Designing a minibinder against the addiction module toxin RelE from Chryseolinea

Target sequence: MITFTVARISQFDSTIQRVYKLIRDSKCLLDPFIEEYEDSNLEGELTAIYQIIEDVANCKVHPKCKKLRLGKSKIQGYEAKSKHLRTYFFHEKGTGQIVVIGGTKKNQAQDIDRFKKIIKEYQRFKGG

Starting binder: QLQQLMKQLKEQIYELYYQMYQLRDQFNEKDEQLEEQEEQAQGQEQQQLEEQMEQIEKQFNQQIKQLYKQVEKLWKELKEAQKQHQEQQEQQ

All structures and effects on binding described here came from computation, and none was measured in an experiment.

1. The first candidate combined Asp31Glu in the binder's first helix with Tyr68Ile in its second, and ranked far worse than its parent, the starting design. Asp31 had formed salt bridges with target Lys64 and Lys81, while Tyr68 lay against target Lys60 and hydrogen-bonded to the backbone of target Val61. No reliable complex emerged. Glutamate moves the charge outward and isoleucine cannot make that hydrogen bond, so either could have been responsible.

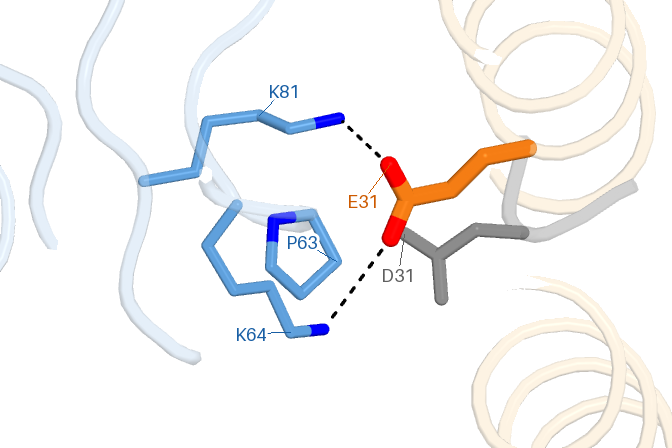
Asp31Glu beside target Pro63, Lys64 and Lys81, with the old side chain gray, the new one orange and target residues blue. Dashes in these pictures mark polar contacts in a single prediction; the text goes by what most predictions agree on, which may be fewer bonds.

2. Phe27Tyr, alone in the first helix, was predicted to impair binding. The phenylalanine had no consistent partner, whereas the tyrosine rested on target Pro63. Binder Asp25 gained a salt bridge to target Lys67, but binder Glu50 lost its bridge to target Lys83 and binder Tyr68 left target Lys60. Accommodating the hydroxyl may have shifted the binder at the expense of contacts farther away.

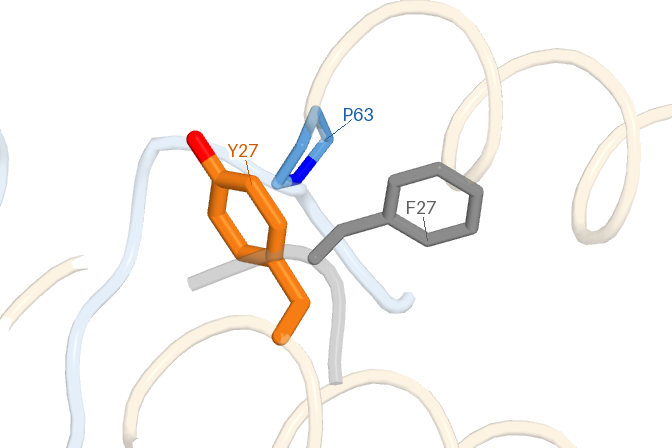
Phe27Tyr next to target Pro63.

3. With Glu57Gln and Tyr68Asp, both in the second helix, computed binding was about unchanged, and the parent was kept. Gln57 sat against target Pro63 as the glutamate had. Asp68 only grazed target Lys60 and lacked the tyrosine's backbone hydrogen bond, and binder Glu39 no longer lay against target Lys105. In this pairing, at least, the aromatic ring at 68 appeared dispensable.

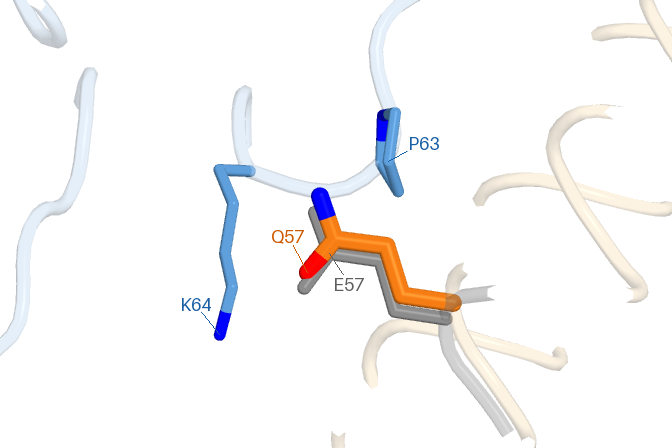
Glu57Gln with target Pro63 and Lys64.

4. Asn28Ser with Glu35Leu sent computed binding sharply down. In the parent's first helix, Asn28 hydrogen-bonded to the backbone of target Pro63 and leaned on target Lys66, while Glu35 paired with target Lys81 and Arg86 and touched target Lys105. The candidate could not be placed with confidence. Serine may be too short to reach that backbone, but its effect could not be separated from the leucine's.

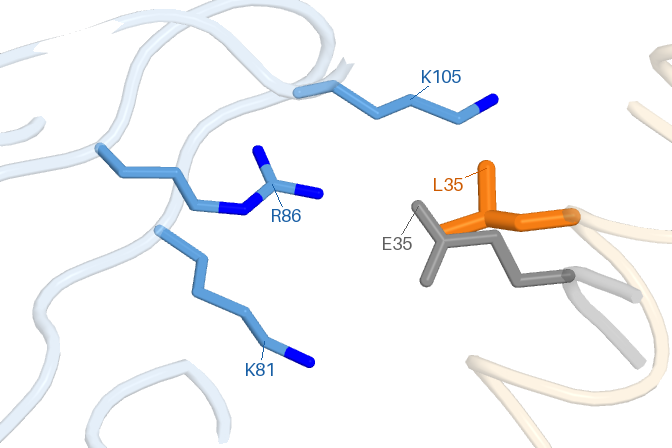
Glu35Leu among target Lys81, Arg86 and Lys105.

5. The pair Tyr21Leu and Asn28Met also ranked far worse. Binder Tyr21, in the first helix, had covered target Val61, and leucine offers a smaller, differently shaped surface. Methionine has no amide to reproduce the hydrogen bond from Asn28 to the target backbone. Both are plausible costs, although there was no dependable model in which to check them.

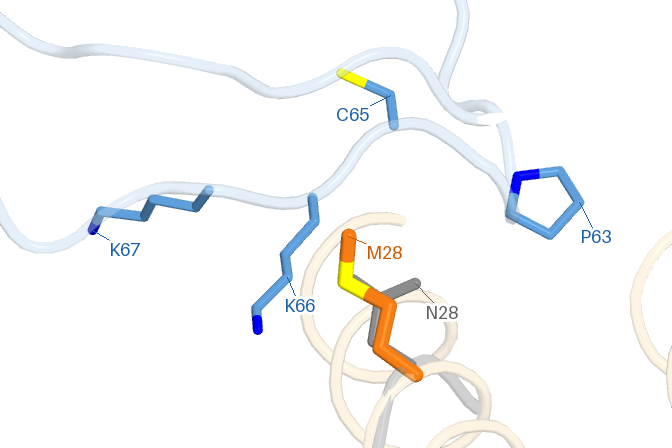
Asn28Met laid onto the parent's pose, with target Pro63, Cys65, Lys66 and Lys67.

6. Asp31Gln plus Ile64Val was predicted to impair binding severely, and gave no trustworthy complex. Binder Ile64, in the second helix, had only brushed target Val61, whereas a neutral glutamine at 31 cannot form salt bridges with target Lys64 and Lys81. Both replacements of Asp31 had now been part of large drops, suggesting that a short acid suits this spot, though neither was tested alone.

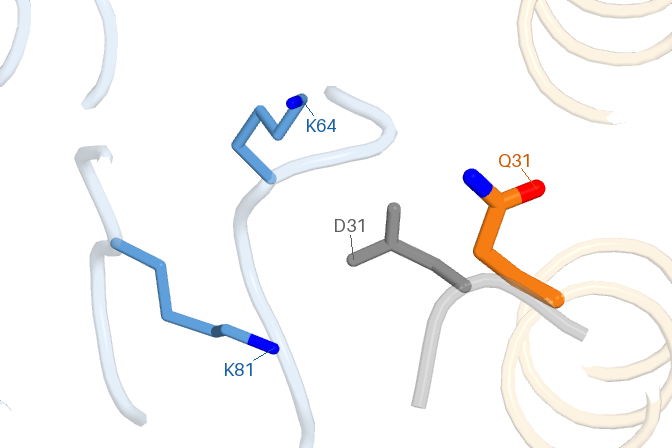
Asp31Gln facing target Lys64 and Lys81.

7. When Tyr17His was paired with Glu35Leu, computed binding fell steeply. Binder Tyr17, in the first helix, had made just a glancing contact with target Cys59, and the leucine again removed the acid facing target Lys81 and Arg86. The binding mode was left uncertain. Having appeared in two poorly ranked pairs, leucine was suspect, but that said little about other uncharged residues at 35.

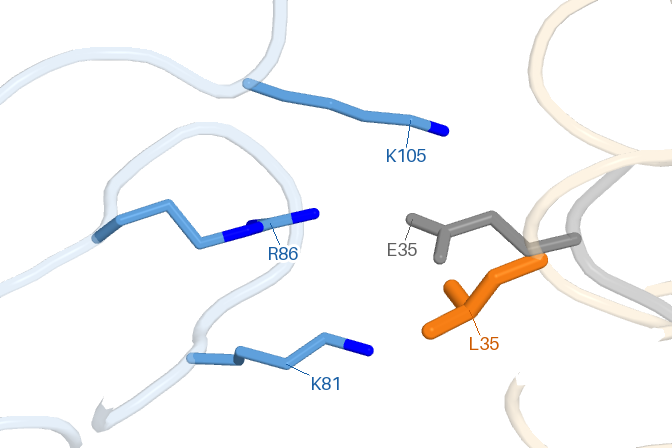
Glu35Leu superimposed on the parent's pose, near target Lys81, Arg86 and Lys105.

8. A candidate carrying Glu57Trp and Phe60Met ranked far below the parent. Both original side chains had reached from the second helix to target Pro63, with binder Phe60 also lying against target His62. No convincing placement was found. A bulky tryptophan might crowd this target loop, and a flexible methionine might cover it less well than a flat ring.

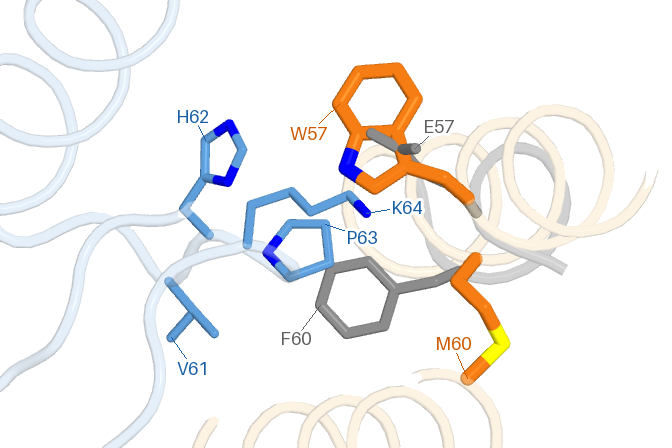
Glu57Trp and Phe60Met around target Val61, His62, Pro63 and Lys64.

9. Arg24Asn together with Phe60Ser lowered computed binding. Binder Arg24, in the first helix, had lain across target Val61, opposite the contact of binder Phe60 with target His62 and Pro63. Both replacements are small and polar, so they probably left the loop less well covered, although the modelled complex was too uncertain to show it.

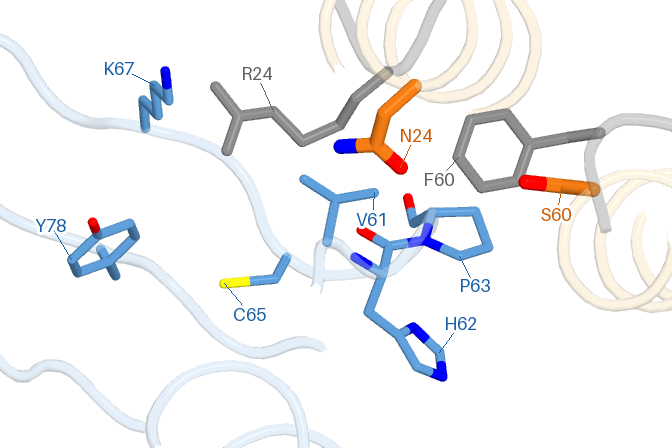
Arg24Asn and Phe60Ser with target Val61, His62, Pro63, Cys65, Lys67 and Tyr78.

10. Glu32Asp and Tyr68Gln were predicted to improve binding, and this candidate became the parent. In the first helix, Glu32 had rested on target Lys66 and formed a salt bridge with it. Asp32 kept that bridge and also engaged target Lys81. Gln68 stayed against target Lys60 without the tyrosine's backbone hydrogen bond. A shorter acid fitting between the lysines is an appealing explanation, but the gain belonged to the pair.

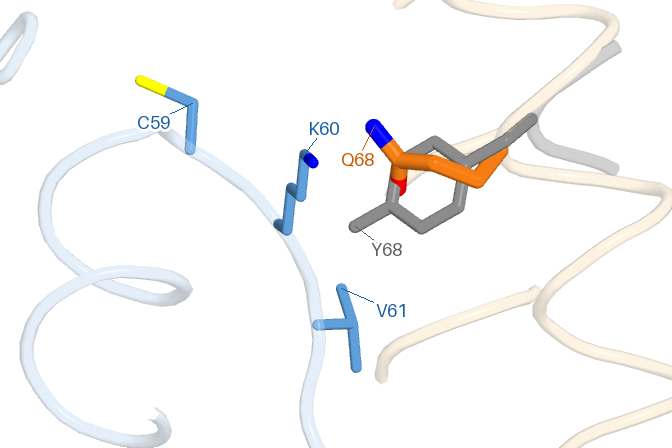
Tyr68Gln alongside target Cys59, Lys60 and Val61.

11. Phe27Tyr, this time with Glu72Asp, ranked worse than the new parent. Binder Phe27 now contacted both target Pro63 and Lys64, and the tyrosine retained only the proline. Position 72 in the second helix had no lasting target contact with either acid. As in candidate 2, the bridge from binder Glu50 to target Lys83 disappeared, which pointed toward the tyrosine.

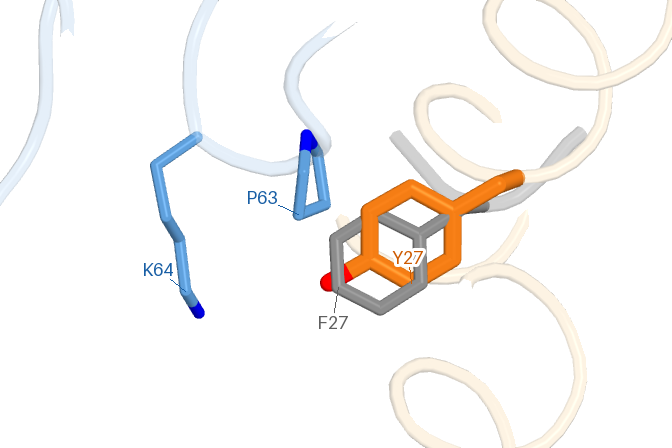
Phe27Tyr beside target Pro63 and Lys64.

12. Combining Phe27Tyr with Asn28Gln left computed binding essentially level, so neither was carried forward. Tyr27 lay on target Pro63 and hydrogen-bonded to target Lys64. Gln28 preserved the asparagine's contacts with target Pro63 and Lys66 and also reached the backbone of target Cys65. The added hydrogen bonds brought no net gain, perhaps because they only offset the cost of fitting larger side chains.

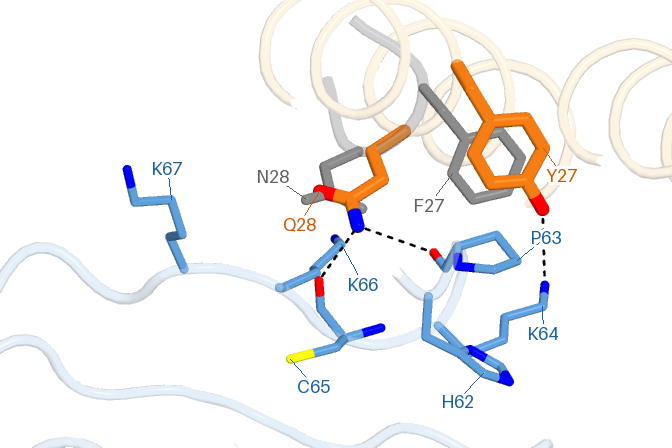
Asn28Gln and Phe27Tyr along target His62, Pro63, Lys64, Cys65, Lys66 and Lys67.

13. Computed binding went up with Tyr18Arg and Asn61Tyr, and both passed into the next parent. Position 18 in the first helix made no regular target contact before or after. Binder position 61 in the second helix touched target Pro63 as either residue. Aromatic rings pack well on proline, so the tyrosine may have improved an existing contact, though an indirect contribution from Arg18 could not be excluded.

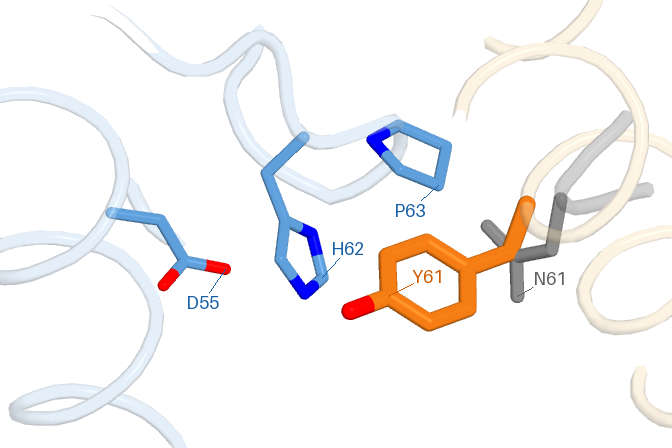
Asn61Tyr near target Asp55, His62 and Pro63.

14. Phe27Asp with Tyr61Met was predicted to impair binding greatly. Binder Phe27 had lain against target Pro63 and Lys64, but the aspartate scarcely reached the proline. Binder Met61 still touched it. The candidate had given up both of these rings around Pro63, and an acid near target Lys64 apparently did not make up for the lost nonpolar surface.

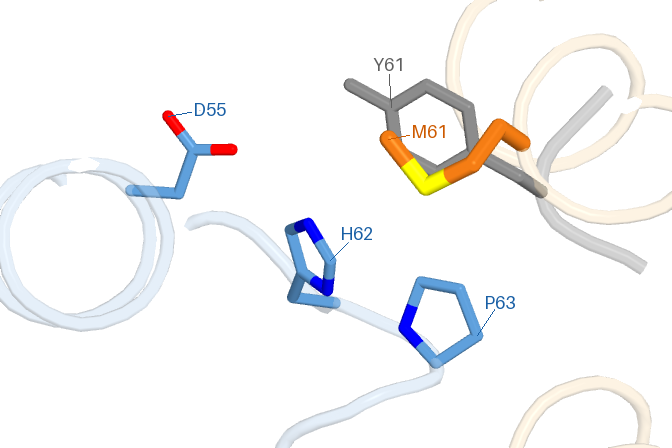
Tyr61Met with target Asp55, His62 and Pro63.

15. The single mutation Glu35Ile ranked better and was adopted into the parent. The glutamate's salt bridges to target Lys81 and Arg86 gave way to isoleucine resting against target Lys105, whose side chain is largely hydrocarbon. Binder Arg24 gained contact with target Cys65, and binder Asn28 picked up hydrogen bonds to target Lys81 and the backbone of target Pro63, suggesting a better-seated first helix. The acid was therefore not essential here. The earlier leucine candidates could have suffered from leucine's shape, their accompanying mutations or their different parent.

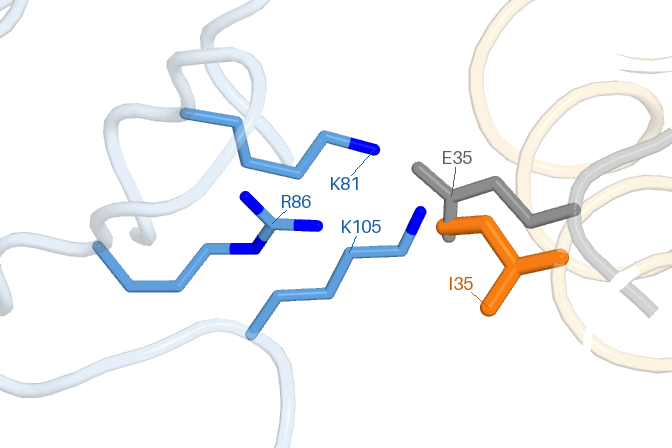
Glu35Ile among target Lys81, Arg86 and Lys105.

16. Phe27Tyr and Asn28Gln were tried again on this parent, and computed binding dropped a long way. The candidate had no well-defined position on the target. The same pair had been neutral before Tyr18Arg, Asn61Tyr and Glu35Ile were introduced. Binder Asn28 now linked target Lys81 and the backbone of target Pro63, with binder Phe27 close alongside, and that arrangement may have left less room for larger residues.

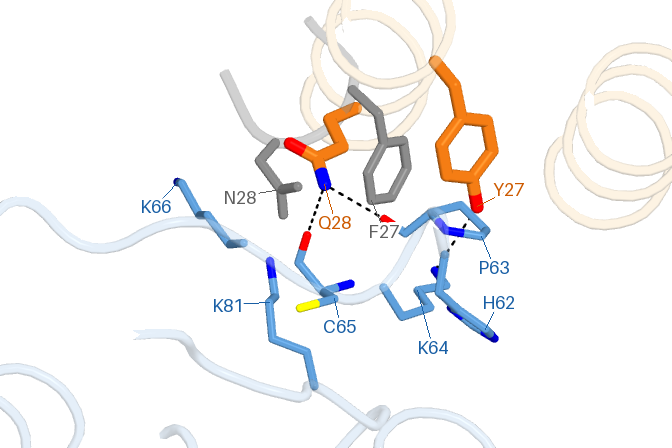
Asn28Gln and Phe27Tyr with target His62, Pro63, Lys64, Cys65, Lys66 and Lys81.

17. Ile35Lys with Gln68Leu ranked far worse, again without a credible complex. Binder Ile35 had contacted target Lys105, and binder Gln68 target Lys60. Lysine at 35 would bring positive charge toward target Lys81, Arg86 and Lys105, making repulsion a likely factor. Leucine at 68 removed a polar group beside a target lysine and may have contributed too.

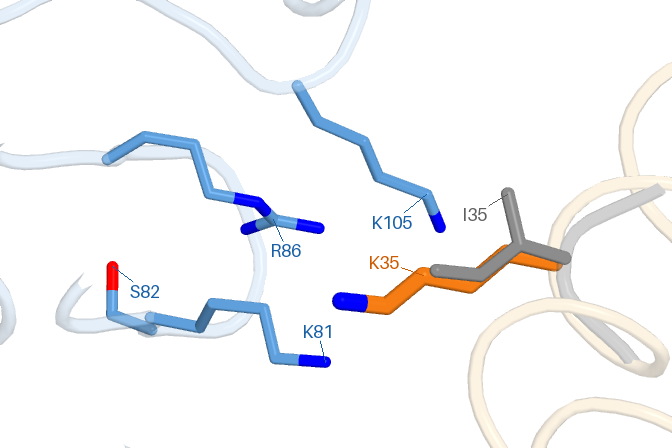
Ile35Lys laid onto the parent's pose, with target Lys81, Ser82, Arg86 and Lys105.

18. Asn28Gln paired with Lys83Glu was predicted to impair binding heavily, and no pose could be trusted. Binder Lys83, far along the second helix, had no stable target contact, whereas Asn28 engaged target Pro63, Lys66 and Lys81. Together with candidate 16, this suggested that glutamine's extra methylene no longer fitted at 28, although that mutation was never tested alone.

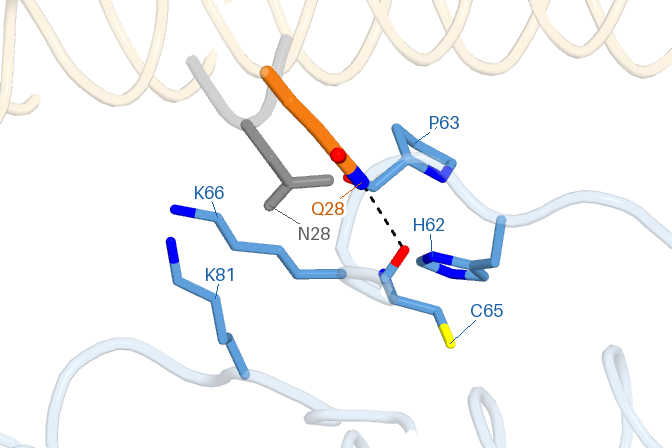
Asn28Gln beside target His62, Pro63, Cys65, Lys66 and Lys81.

The best design overall was candidate 15, carrying Tyr18Arg, Glu32Asp, Glu35Ile, Asn61Tyr and Tyr68Gln. It ranked far better than the start, and its interface was predicted with confidence.

Final binder: QLQQLMKQLKEQIYELYRQMYQLRDQFNEKDDQLIEQEEQAQGQEQQQLEEQMEQIEKQFYQQIKQLQKQVEKLWKELKEAQKQHQEQQEQQ

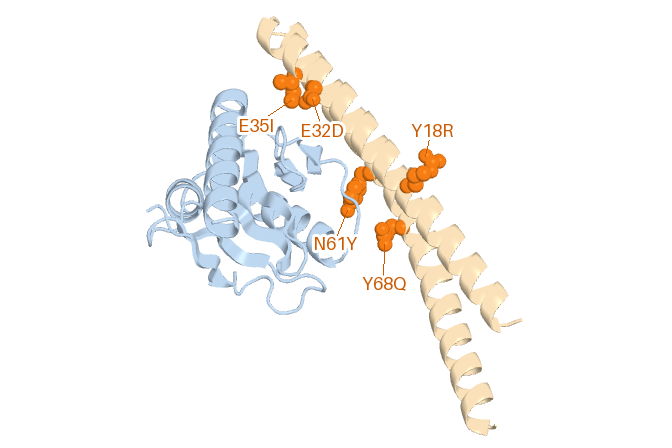
The whole final complex, with the target pale blue, the binder pale orange and side chains that differ from the start shown as orange spheres.

The predictions favored a binder that covers the target loop from Cys59 to Lys64 with large side chains. In the final model, binder Tyr17, Met20, Tyr21, Arg24 and Ile64 surrounded target Val61, with Tyr17 also hydrogen-bonding to the backbone of target Cys59. Binder Phe27 and Tyr61 set their rings against target Pro63, and binder Gln68 lay along target Lys60.

Next to that loop, the models favored short polar residues facing the target's basic strands: asparagine at binder position 28 for the Pro63 backbone and Lys81, and aspartates at 31 and 32 for target Lys81 and Lys66. Binder Glu38, Glu50 and Glu57 supplied further salt bridges to target Lys105, Lys83 and Lys64, respectively. Position 35 did best with isoleucine against target Lys105, so a basic surface did not call for an acid at every position.

The predictions argued against tyrosine at binder position 27. With less certainty, since the mutations came in pairs, they also disfavored aspartate at 27, replacing Asn28 or Asp31, leucine or lysine at 35, isoleucine or leucine at 68, and trading away the binder's aromatic rings around target His62 and Pro63.